# Shaping a nanobody against exodeoxyribonuclease III

The target is a bacterial exodeoxyribonuclease III, a DNA repair enzyme. The site combines a helical surface, bearing both nonpolar and acidic side chains, with neighboring loops.

Target sequence: MSWTLATFNVNGIRARLPLLLDWLAARGPQVVCLQETKAPDADFPRQALQEAGYVVHCWGQKAFNGVAVLTKSQPQEVRVGFDGGRPEDQARLLSVLVDGVWVVNCYVPQGREVGDPAFAYKLEFLAQLRGWLAANFQPRQRLVLTGDMNVAPEDLDVFDPKRMAGKVGCHPEERRALAALGLRDCFRLHHPGVKQFTFWDYRLPKSFERNLGWRLDLVLASRPLAKLCASCEVDIGPRGLAKPSDHTPVLAGFDLGQA

Starting nanobody sequence: QVQLVETGGGLVQPGGSLRLSCTASGFDFSNRLMNWVRQAPGKGLEWLSSIVAGGGFKTYADSVKGRFTISRDNAKNTLYLQMNSLQPDDTAVYFCARLFFYGHWGFFHYWGQGTQVTVSS

A model of the two together, with the target as the first chain:
Amino acid sequence: MSWTLATFNVNGIRARLPLLLDWLAARGPQVVCLQETKAPDADFPRQALQEAGYVVHCWGQKAFNGVAVLTKSQPQEVRVGFDGGRPEDQARLLSVLVDGVWVVNCYVPQGREVGDPAFAYKLEFLAQLRGWLAANFQPRQRLVLTGDMNVAPEDLDVFDPKRMAGKVGCHPEERRALAALGLRDCFRLHHPGVKQFTFWDYRLPKSFERNLGWRLDLVLASRPLAKLCASCEVDIGPRGLAKPSDHTPVLAGFDLGQA
Amino acid sequence: QVQLVETGGGLVQPGGSLRLSCTASGFDFSNRLMNWVRQAPGKGLEWLSSIVAGGGFKTYADSVKGRFTISRDNAKNTLYLQMNSLQPDDTAVYFCARLFFYGHWGFFHYWGQGTQVTVSS
Repeated sequence: MSWTLATFNVNGIRARLPLLLDWLAARGPQVVCLQETKAPDADFPRQALQEAGYVVHCWGQKAFNGVAVLTKSQPQEVRVGFDGGRPEDQARLLSVLVDGVWVVNCYVPQGREVGDPAFAYKLEFLAQLRGWLAANFQPRQRLVLTGDMNVAPEDLDVFDPKRMAGKVGCHPEERRALAALGLRDCFRLHHPGVKQFTFWDYRLPKSFERNLGWRLDLVLASRPLAKLCASCEVDIGPRGLAKPSDHTPVLAGFDLGQA
Repeated sequence: QVQLVETGGGLVQPGGSLRLSCTASGFDFSNRLMNWVRQAPGKGLEWLSSIVAGGGFKTYADSVKGRFTISRDNAKNTLYLQMNSLQPDDTAVYFCARLFFYGHWGFFHYWGQGTQVTVSS
């Protein structure tokens, strides 16, 4: 049977909880990766998600950031952050081993503007992620890195690539850092020429209706897992509902077999 | 405990050059983004430059772009700032610093006394 994984930057888990629960009831993925939960662990709505049939792992901080992984099966391993999740670290990385797959849930820093030190911070985070992946996993393992990468991999992934050229989100250094991770983009493997976005900025007037977006939410798989990827779709339905996130879910299906 | 020790400042004439050094201890310097900032008399802290841990990406404030070069030697836990074409407006105390965020707000934290750079004829 198809093993399904979803990623969704919820932009506030408590504000999006009703929308998320309805979506989980309709789609029922085996694994769900959430970003921008904006809730400390004590305030995370564990019970509602457990009642929806999920095992809940989260790493949050007050008001900002936050990541969570929901699984139908109990994970064999859980890793918080790069090195255990110190209190001073931003809550941006949470990984589980579940159903024989390493699922790495990531919320990459946005980077503000190219001339801002936040941009160097973003590039440093991506370099740390690359080094951490290389140190902790083997190329033969089934691994998926997913979440809000805050990088549009190609010009096809930006609504106006000429106007946006060299800006944060599509800067050559960001794209180089993303490519250096050495993982396969599951959406693009199935949709090589399709212009489809996952993020539409609230501050840009009627951005969703005008399709003025970016593809920032990615499913990046190791070669062994990418070969098993049967589908990868952007589910834009939630973006059109009341009180939506500025992001929409991405859903990928994998044929893991009966091992 | 974290220590950052800045050296290399001094008095120079306009158009002159200086090389600042910052020796770090008490944290994992070689795996951390590092920054130079300065504080001119009566003014707030001004960010100048950042360098990623591996040294492969460097960025500069517009005020110093083309004149200043940031570099690092991770084996020596040392950060450098080569300053060329110095002008009187570059007069300040210079600090190396780490960048932290609280939400969307970035702030620089320095631990040393800094090193004074004075540019005057």

All structures and binding effects described here are computed, not measured. Residues are numbered sequentially along each chain, without an antibody numbering scheme. The nanobody meets the target mainly through its three binding loops, CDR1, CDR2 and CDR3. Each variant is built from and compared with the best design so far, called the reference, which is initially the starting nanobody.

## 1. R32F and L33F

In CDR1, Arg32 lies near the target's similarly charged Arg86, while Leu33 rests against target Ala120, Tyr121 and Glu124. With phenylalanine at both positions, the variant is predicted to perform far worse than the reference.

No reliable binding pose emerges. Two rigid rings may be hard to accommodate here, though their effects cannot be separated. Neither is kept.

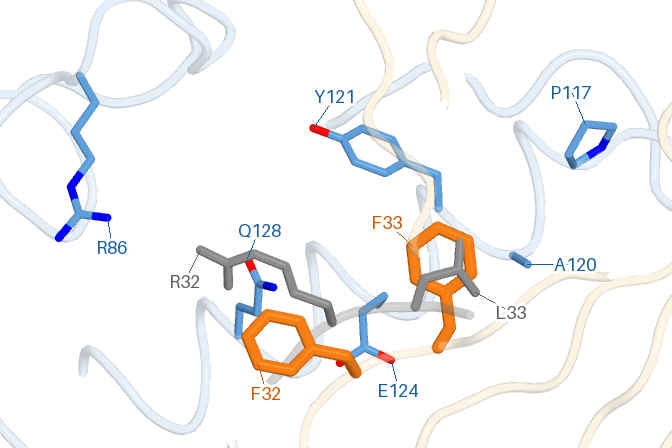
R32F and L33F, with old side chains in gray, new ones in orange, and target residues including Arg86, Tyr121 and Glu124 in blue. In every panel, a dashed line is a polar contact in that particular model; a bond that most other predictions lack is treated as absent in the text.

## 2. N31R

Asn31 of CDR1 only grazes target Glu124 and Gln128. The N31R substitution leaves predicted affinity about the same, and the reference stands.

Arginine brushes the same two residues without forming a salt bridge to Glu124, which may be why the added charge brings no gain.

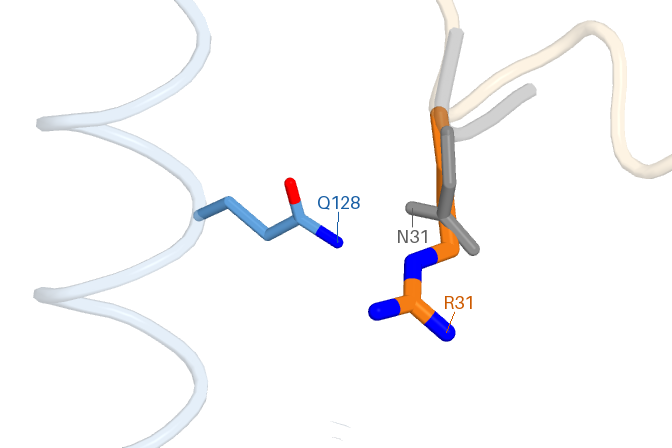
N31R beside target Gln128.

## 3. R32Y

Binder Arg32, the neighbor of target Arg86, now changes alone. The prediction places R32Y far below the reference, so arginine stays.

The variant has no dependable pose. Separating two positive charges would ordinarily seem helpful, and the contacts do not explain why arginine is preferred.

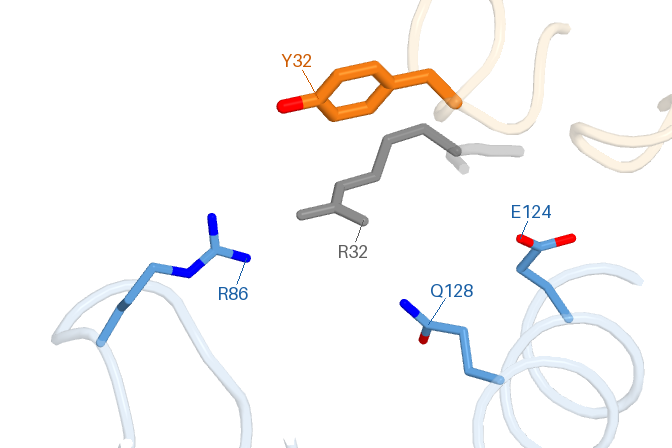
R32Y with target Arg86, Glu124 and Gln128.

## 4. S50R and F57Y

In CDR2, Ser50 lightly touches target Pro117 and Ala120, and Phe57 lies against target Phe119, Ala120, Leu123 and Glu173. The binder bearing S50R and F57Y is expected to stick far less well than the reference.

It cannot be placed with confidence and is discarded. Both substitutions bring polar groups to a largely nonpolar patch, and arginine adds considerable bulk, so either could be responsible.

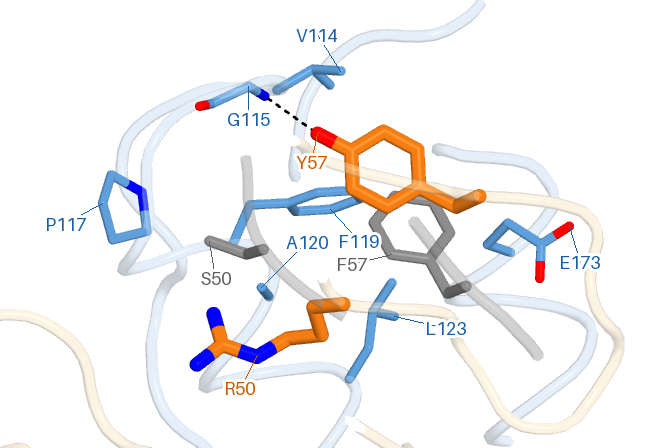
S50R and F57Y near target Pro117, Phe119, Ala120, Leu123 and Glu173.

## 5. A53G and G106P

Ala53 of CDR2 makes a backbone hydrogen bond to target Glu124, whereas Gly106 of CDR3 has no persistent contact. The doubly substituted form is predicted to perform better than the reference and takes its place.

Gly53 preserves the hydrogen bond, Pro106 skims target Arg112, and binder Val52 loses its contact with target Ala120. These contacts do not explain the gain. Proline may stiffen CDR3, or glycine may relax CDR2, but neither is tested alone.

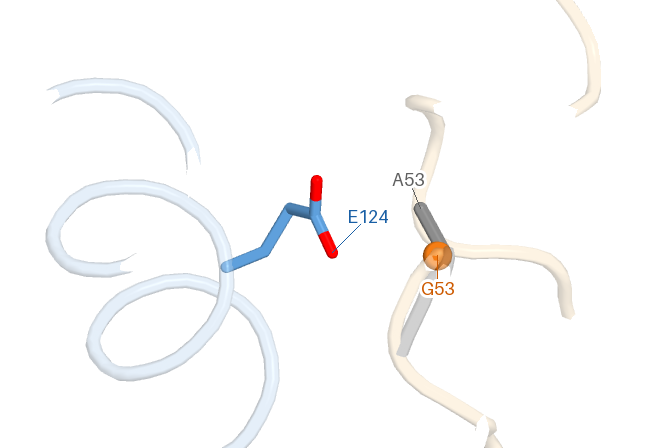
A53G beside target Glu124.

## 6. S50I and G103A

Binder Ser50 sits at the edge of target Pro117 and Ala120, and Gly103 of CDR3 just reaches target Phe64 and Gln90. Together, S50I and G103A compromise predicted affinity and are dropped.

Ile50 now presses on Pro117 and Ala120, while Ala103 meets Phe64 and makes a backbone hydrogen bond to Gln90. Binder Val52 regains target Ala120, but binder Phe57 loses target Glu173. The added bulk may disturb the surrounding fit; extra contacts need not improve a design.

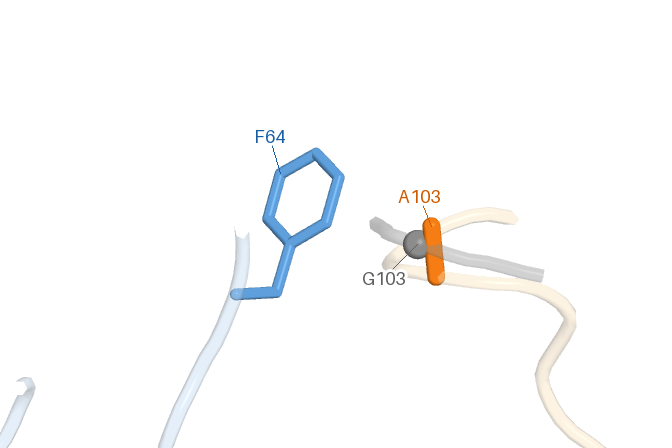
G103A beside target Phe64.

## 7. N31D and R32Y

In the current reference, binder Asn31 makes a backbone hydrogen bond to target Gln128, and binder Arg32 remains near target Arg86. The computed comparison puts N31D with R32Y far below the reference, which is retained.

Tyr32 hydrogen-bonds to Arg86, and CDR3 gains contacts with target Lys62, Phe64 and Gln90. However, Asp31 loses the Gln128 bond and grazes the likewise acidic target Glu124. Binder Leu33 and Leu99 leave target Tyr121, and binder Phe108 leaves target Pro117. The lost nonpolar packing plausibly outweighs the new bonds.

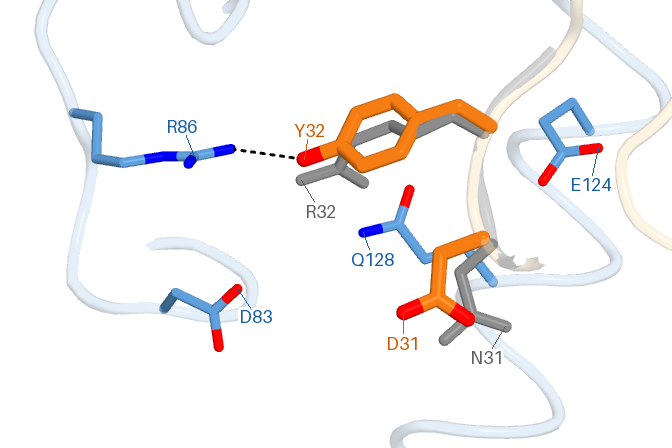
N31D and R32Y with target Asp83, Arg86, Glu124 and Gln128.

## 8. L99I and F101S

In CDR3, Leu99 contacts target Pro117 and Tyr121, and Phe101 covers target Gln90, Ala118 and Tyr121. The binder bearing L99I and F101S is predicted to hold the target less well than the reference and is set aside.

The pose shifts. Ile99 meets Tyr121 and target Glu124, Ser101 hydrogen-bonds to Tyr121 and target Gln128, and binder Arg32 forms a salt bridge with Glu124. Meanwhile, binder Leu33 loses Tyr121 and binder Asn31 loses its bond to Gln128. The new polar links apparently cannot replace the original hydrophobic fit.

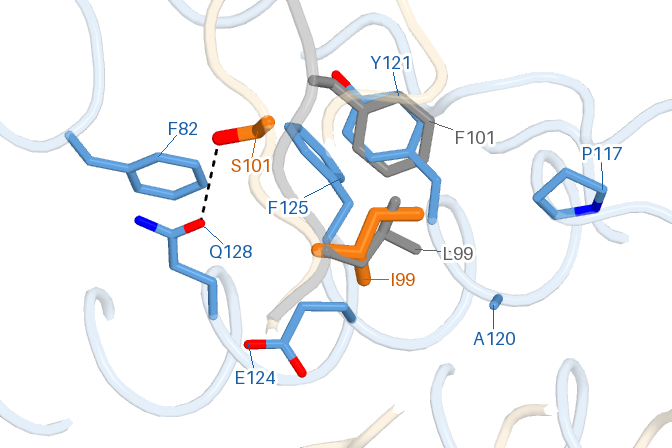
L99I and F101S near target Pro117, Tyr121, Glu124 and Gln128, with the old binder laid onto the new pose.

## 9. R32N and F100P

Binder Arg32 lies close to target Arg86, and Phe100 of CDR3 has a glancing contact with target Glu88. In the model, the form carrying R32N and F100P performs far worse than the reference and is not kept.

In a shifted pose, Asn32 brushes target Glu124 and Pro100 rests on target Tyr121. Binder Leu99 loses target Pro117 and Tyr121, and binder Phe101 loses target Ala118. Proline may distort CDR3, although losing Arg32 could itself be enough.

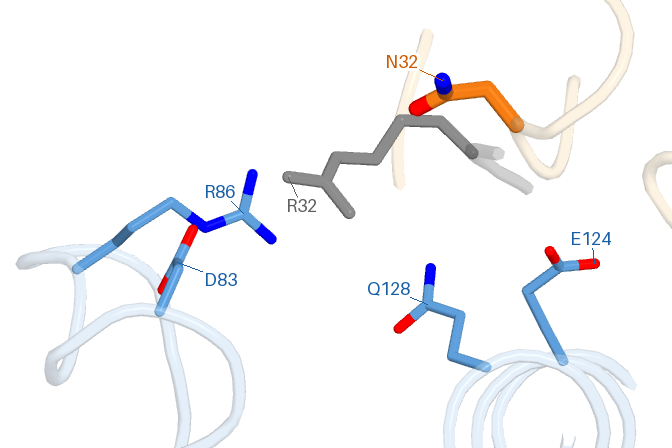
R32N with target Asp83, Arg86, Glu124 and Gln128.

## 10. F57K

The ring of binder Phe57 sits against target Phe119, Ala120, Leu123 and Glu173. The F57K substitution severely compromises predicted affinity, so phenylalanine remains.

No trustworthy pose is found. Lysine could in principle pair with Glu173, but its flexible, charged chain is probably a poor substitute for a ring on the three nonpolar residues.

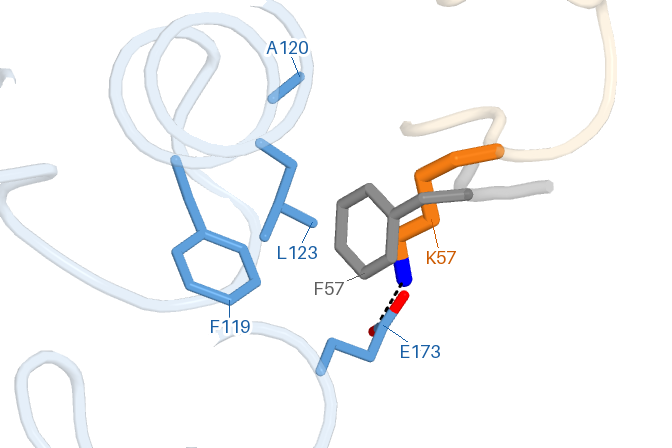
F57K with target Phe119, Ala120, Leu123 and Glu173.

## 11. V52K and L99W

Val52 of CDR2 leans on target Glu124, and Leu99 of CDR3 on target Pro117 and Tyr121. The prediction ranks V52K with L99W far below the reference, and both are dropped.

The binding geometry is uncertain. Both side chains grow, so crowding against the helix is a reasonable inference, though neither can be singled out.

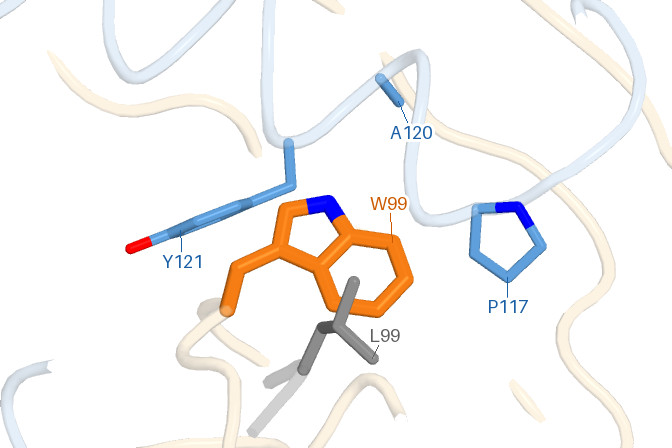
L99W with target Pro117, Ala120 and Tyr121.

## 12. G53P and G103S

Binder Gly53 bonds through its backbone to target Glu124, while binder Gly103 lightly contacts target Phe64 and Gln90. With G53P and G103S, the binder is expected to stick far more weakly than the reference, so both glycines stay.

The model gives no reliable pose. Proline restricts the backbone and lacks an amide hydrogen, so it may break the bond to Glu124. Serine could also crowd CDR3.

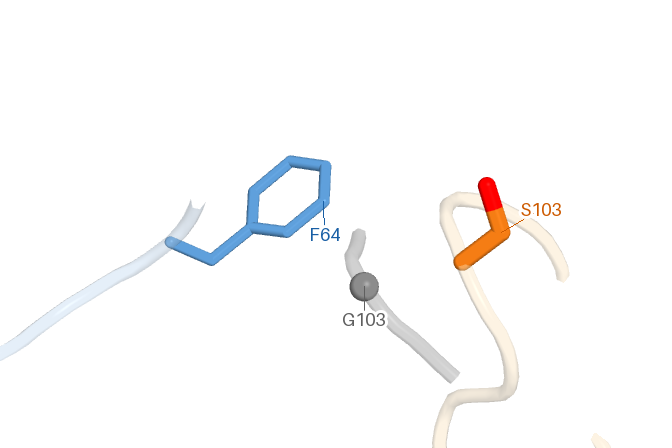
G103S beside target Phe64, with the variant laid onto the earlier design's pose.

## 13. N31R and G54A

Binder Asn31 has its backbone bond to target Gln128, and Gly54 of CDR2 makes no lasting contact. The form with N31R and G54A is predicted to outperform the reference and replaces it.

Arg31 only grazes target Glu124 and Gln128, Ala54 has no stable contact, and binder Arg32 is no longer close to target Arg86. Reduced repulsion or a steadier CDR2 might contribute. N31R alone is neutral in variant 2, but the background differs, so G54A cannot take sole credit.

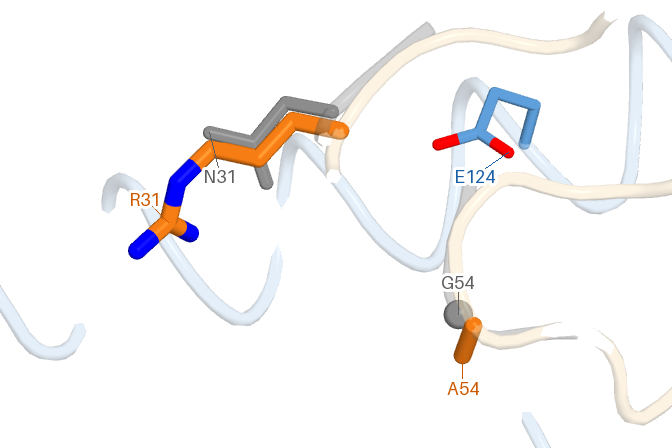
N31R and G54A with target Glu124.

## 14. L33M and H104D

Binder Leu33 nestles against target Ala120, Tyr121 and Glu124. His104 of CDR3 contacts target Phe64 and makes a backbone hydrogen bond to target Arg112. Together, L33M and H104D lower predicted affinity and are not carried forward.

Met33 keeps leucine's partners, and framework Trp47 gains a contact with target Gly115. Asp104 still meets Phe64 but loses the Arg112 bond. That loss is a possible cause, although a cost from methionine cannot be excluded.

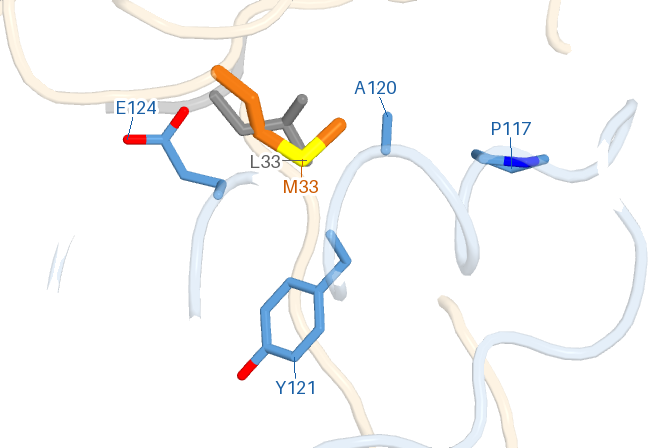
L33M with target Pro117, Ala120, Tyr121 and Glu124.

## 15. F101M

Phe101 of CDR3 lies across target Gln90, Ala118 and Tyr121. The prediction places F101M above the reference, and the substitution is adopted.

Met101 keeps all three partners and adds a backbone hydrogen bond to Gln90, while binder Arg32 returns to the vicinity of target Arg86. Unlike the serine of variant 8, methionine is hydrophobic, and its flexibility may let the backbone approach Gln90 without sacrificing packing.

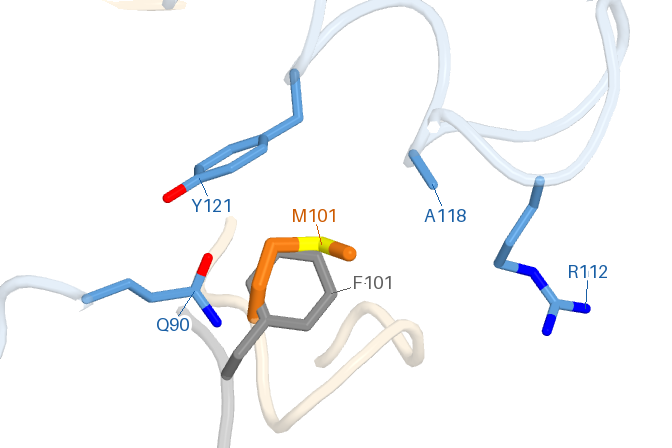
F101M with target Gln90, Arg112, Ala118 and Tyr121.

## The resulting design

Variant 15 is the best design overall. It carries N31R, A53G, G54A, F101M and G106P, and is predicted to bind far better than the starting nanobody, with a confidently modelled interface.

Final sequence: QVQLVETGGGLVQPGGSLRLSCTASGFDFSRRLMNWVRQAPGKGLEWLSSIVGAGGFKTYADSVKGRFTISRDNAKNTLYLQMNSLQPDDTAVYFCARLFMYGHWPFFHYWGQGTQVTVSS

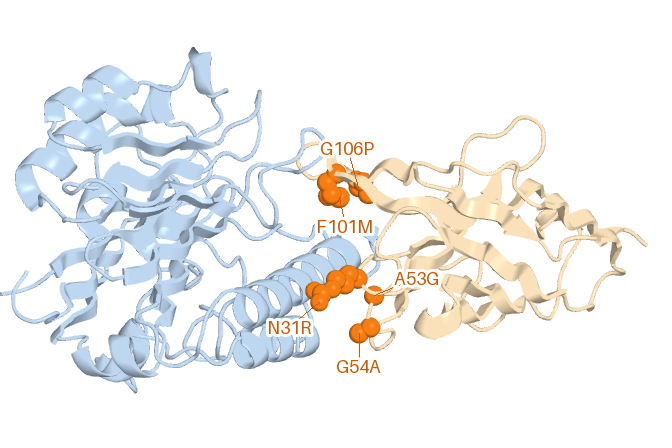
The final complex, with the target in pale blue, the binder in pale orange, and side chains that differ from the start as orange spheres.

## What this target wants from a binder

The predictions favor hydrophobic coverage of the target helix around Pro117, Ala120 and Tyr121. On the binder, this means leucines at 33 and 99, phenylalanine at 57 and flexible methionine at 101, with Trp47, Pro106 and Phe108 gathered on target Pro117. Binder Phe100, Tyr102 and Trp105 extend aromatic contact to target loop residues Glu88, Phe64 and Arg112, respectively. Backbone hydrogen bonds link binder Gly53 to target Glu124, and binder Met101 and Gly103 to target Gln90.

The predictions also favor keeping binder Arg32 despite its positive neighbor, since every variant replacing it fares far worse, and they argue against lysine at 57. Paired substitutions give less specific warnings against added bulk at binder positions 50, 52, 99 and 103, proline at 53 or 100, serine at 101 and aspartate at 104. New polar contacts appear worthwhile only when the hydrophobic packing on the helix is preserved.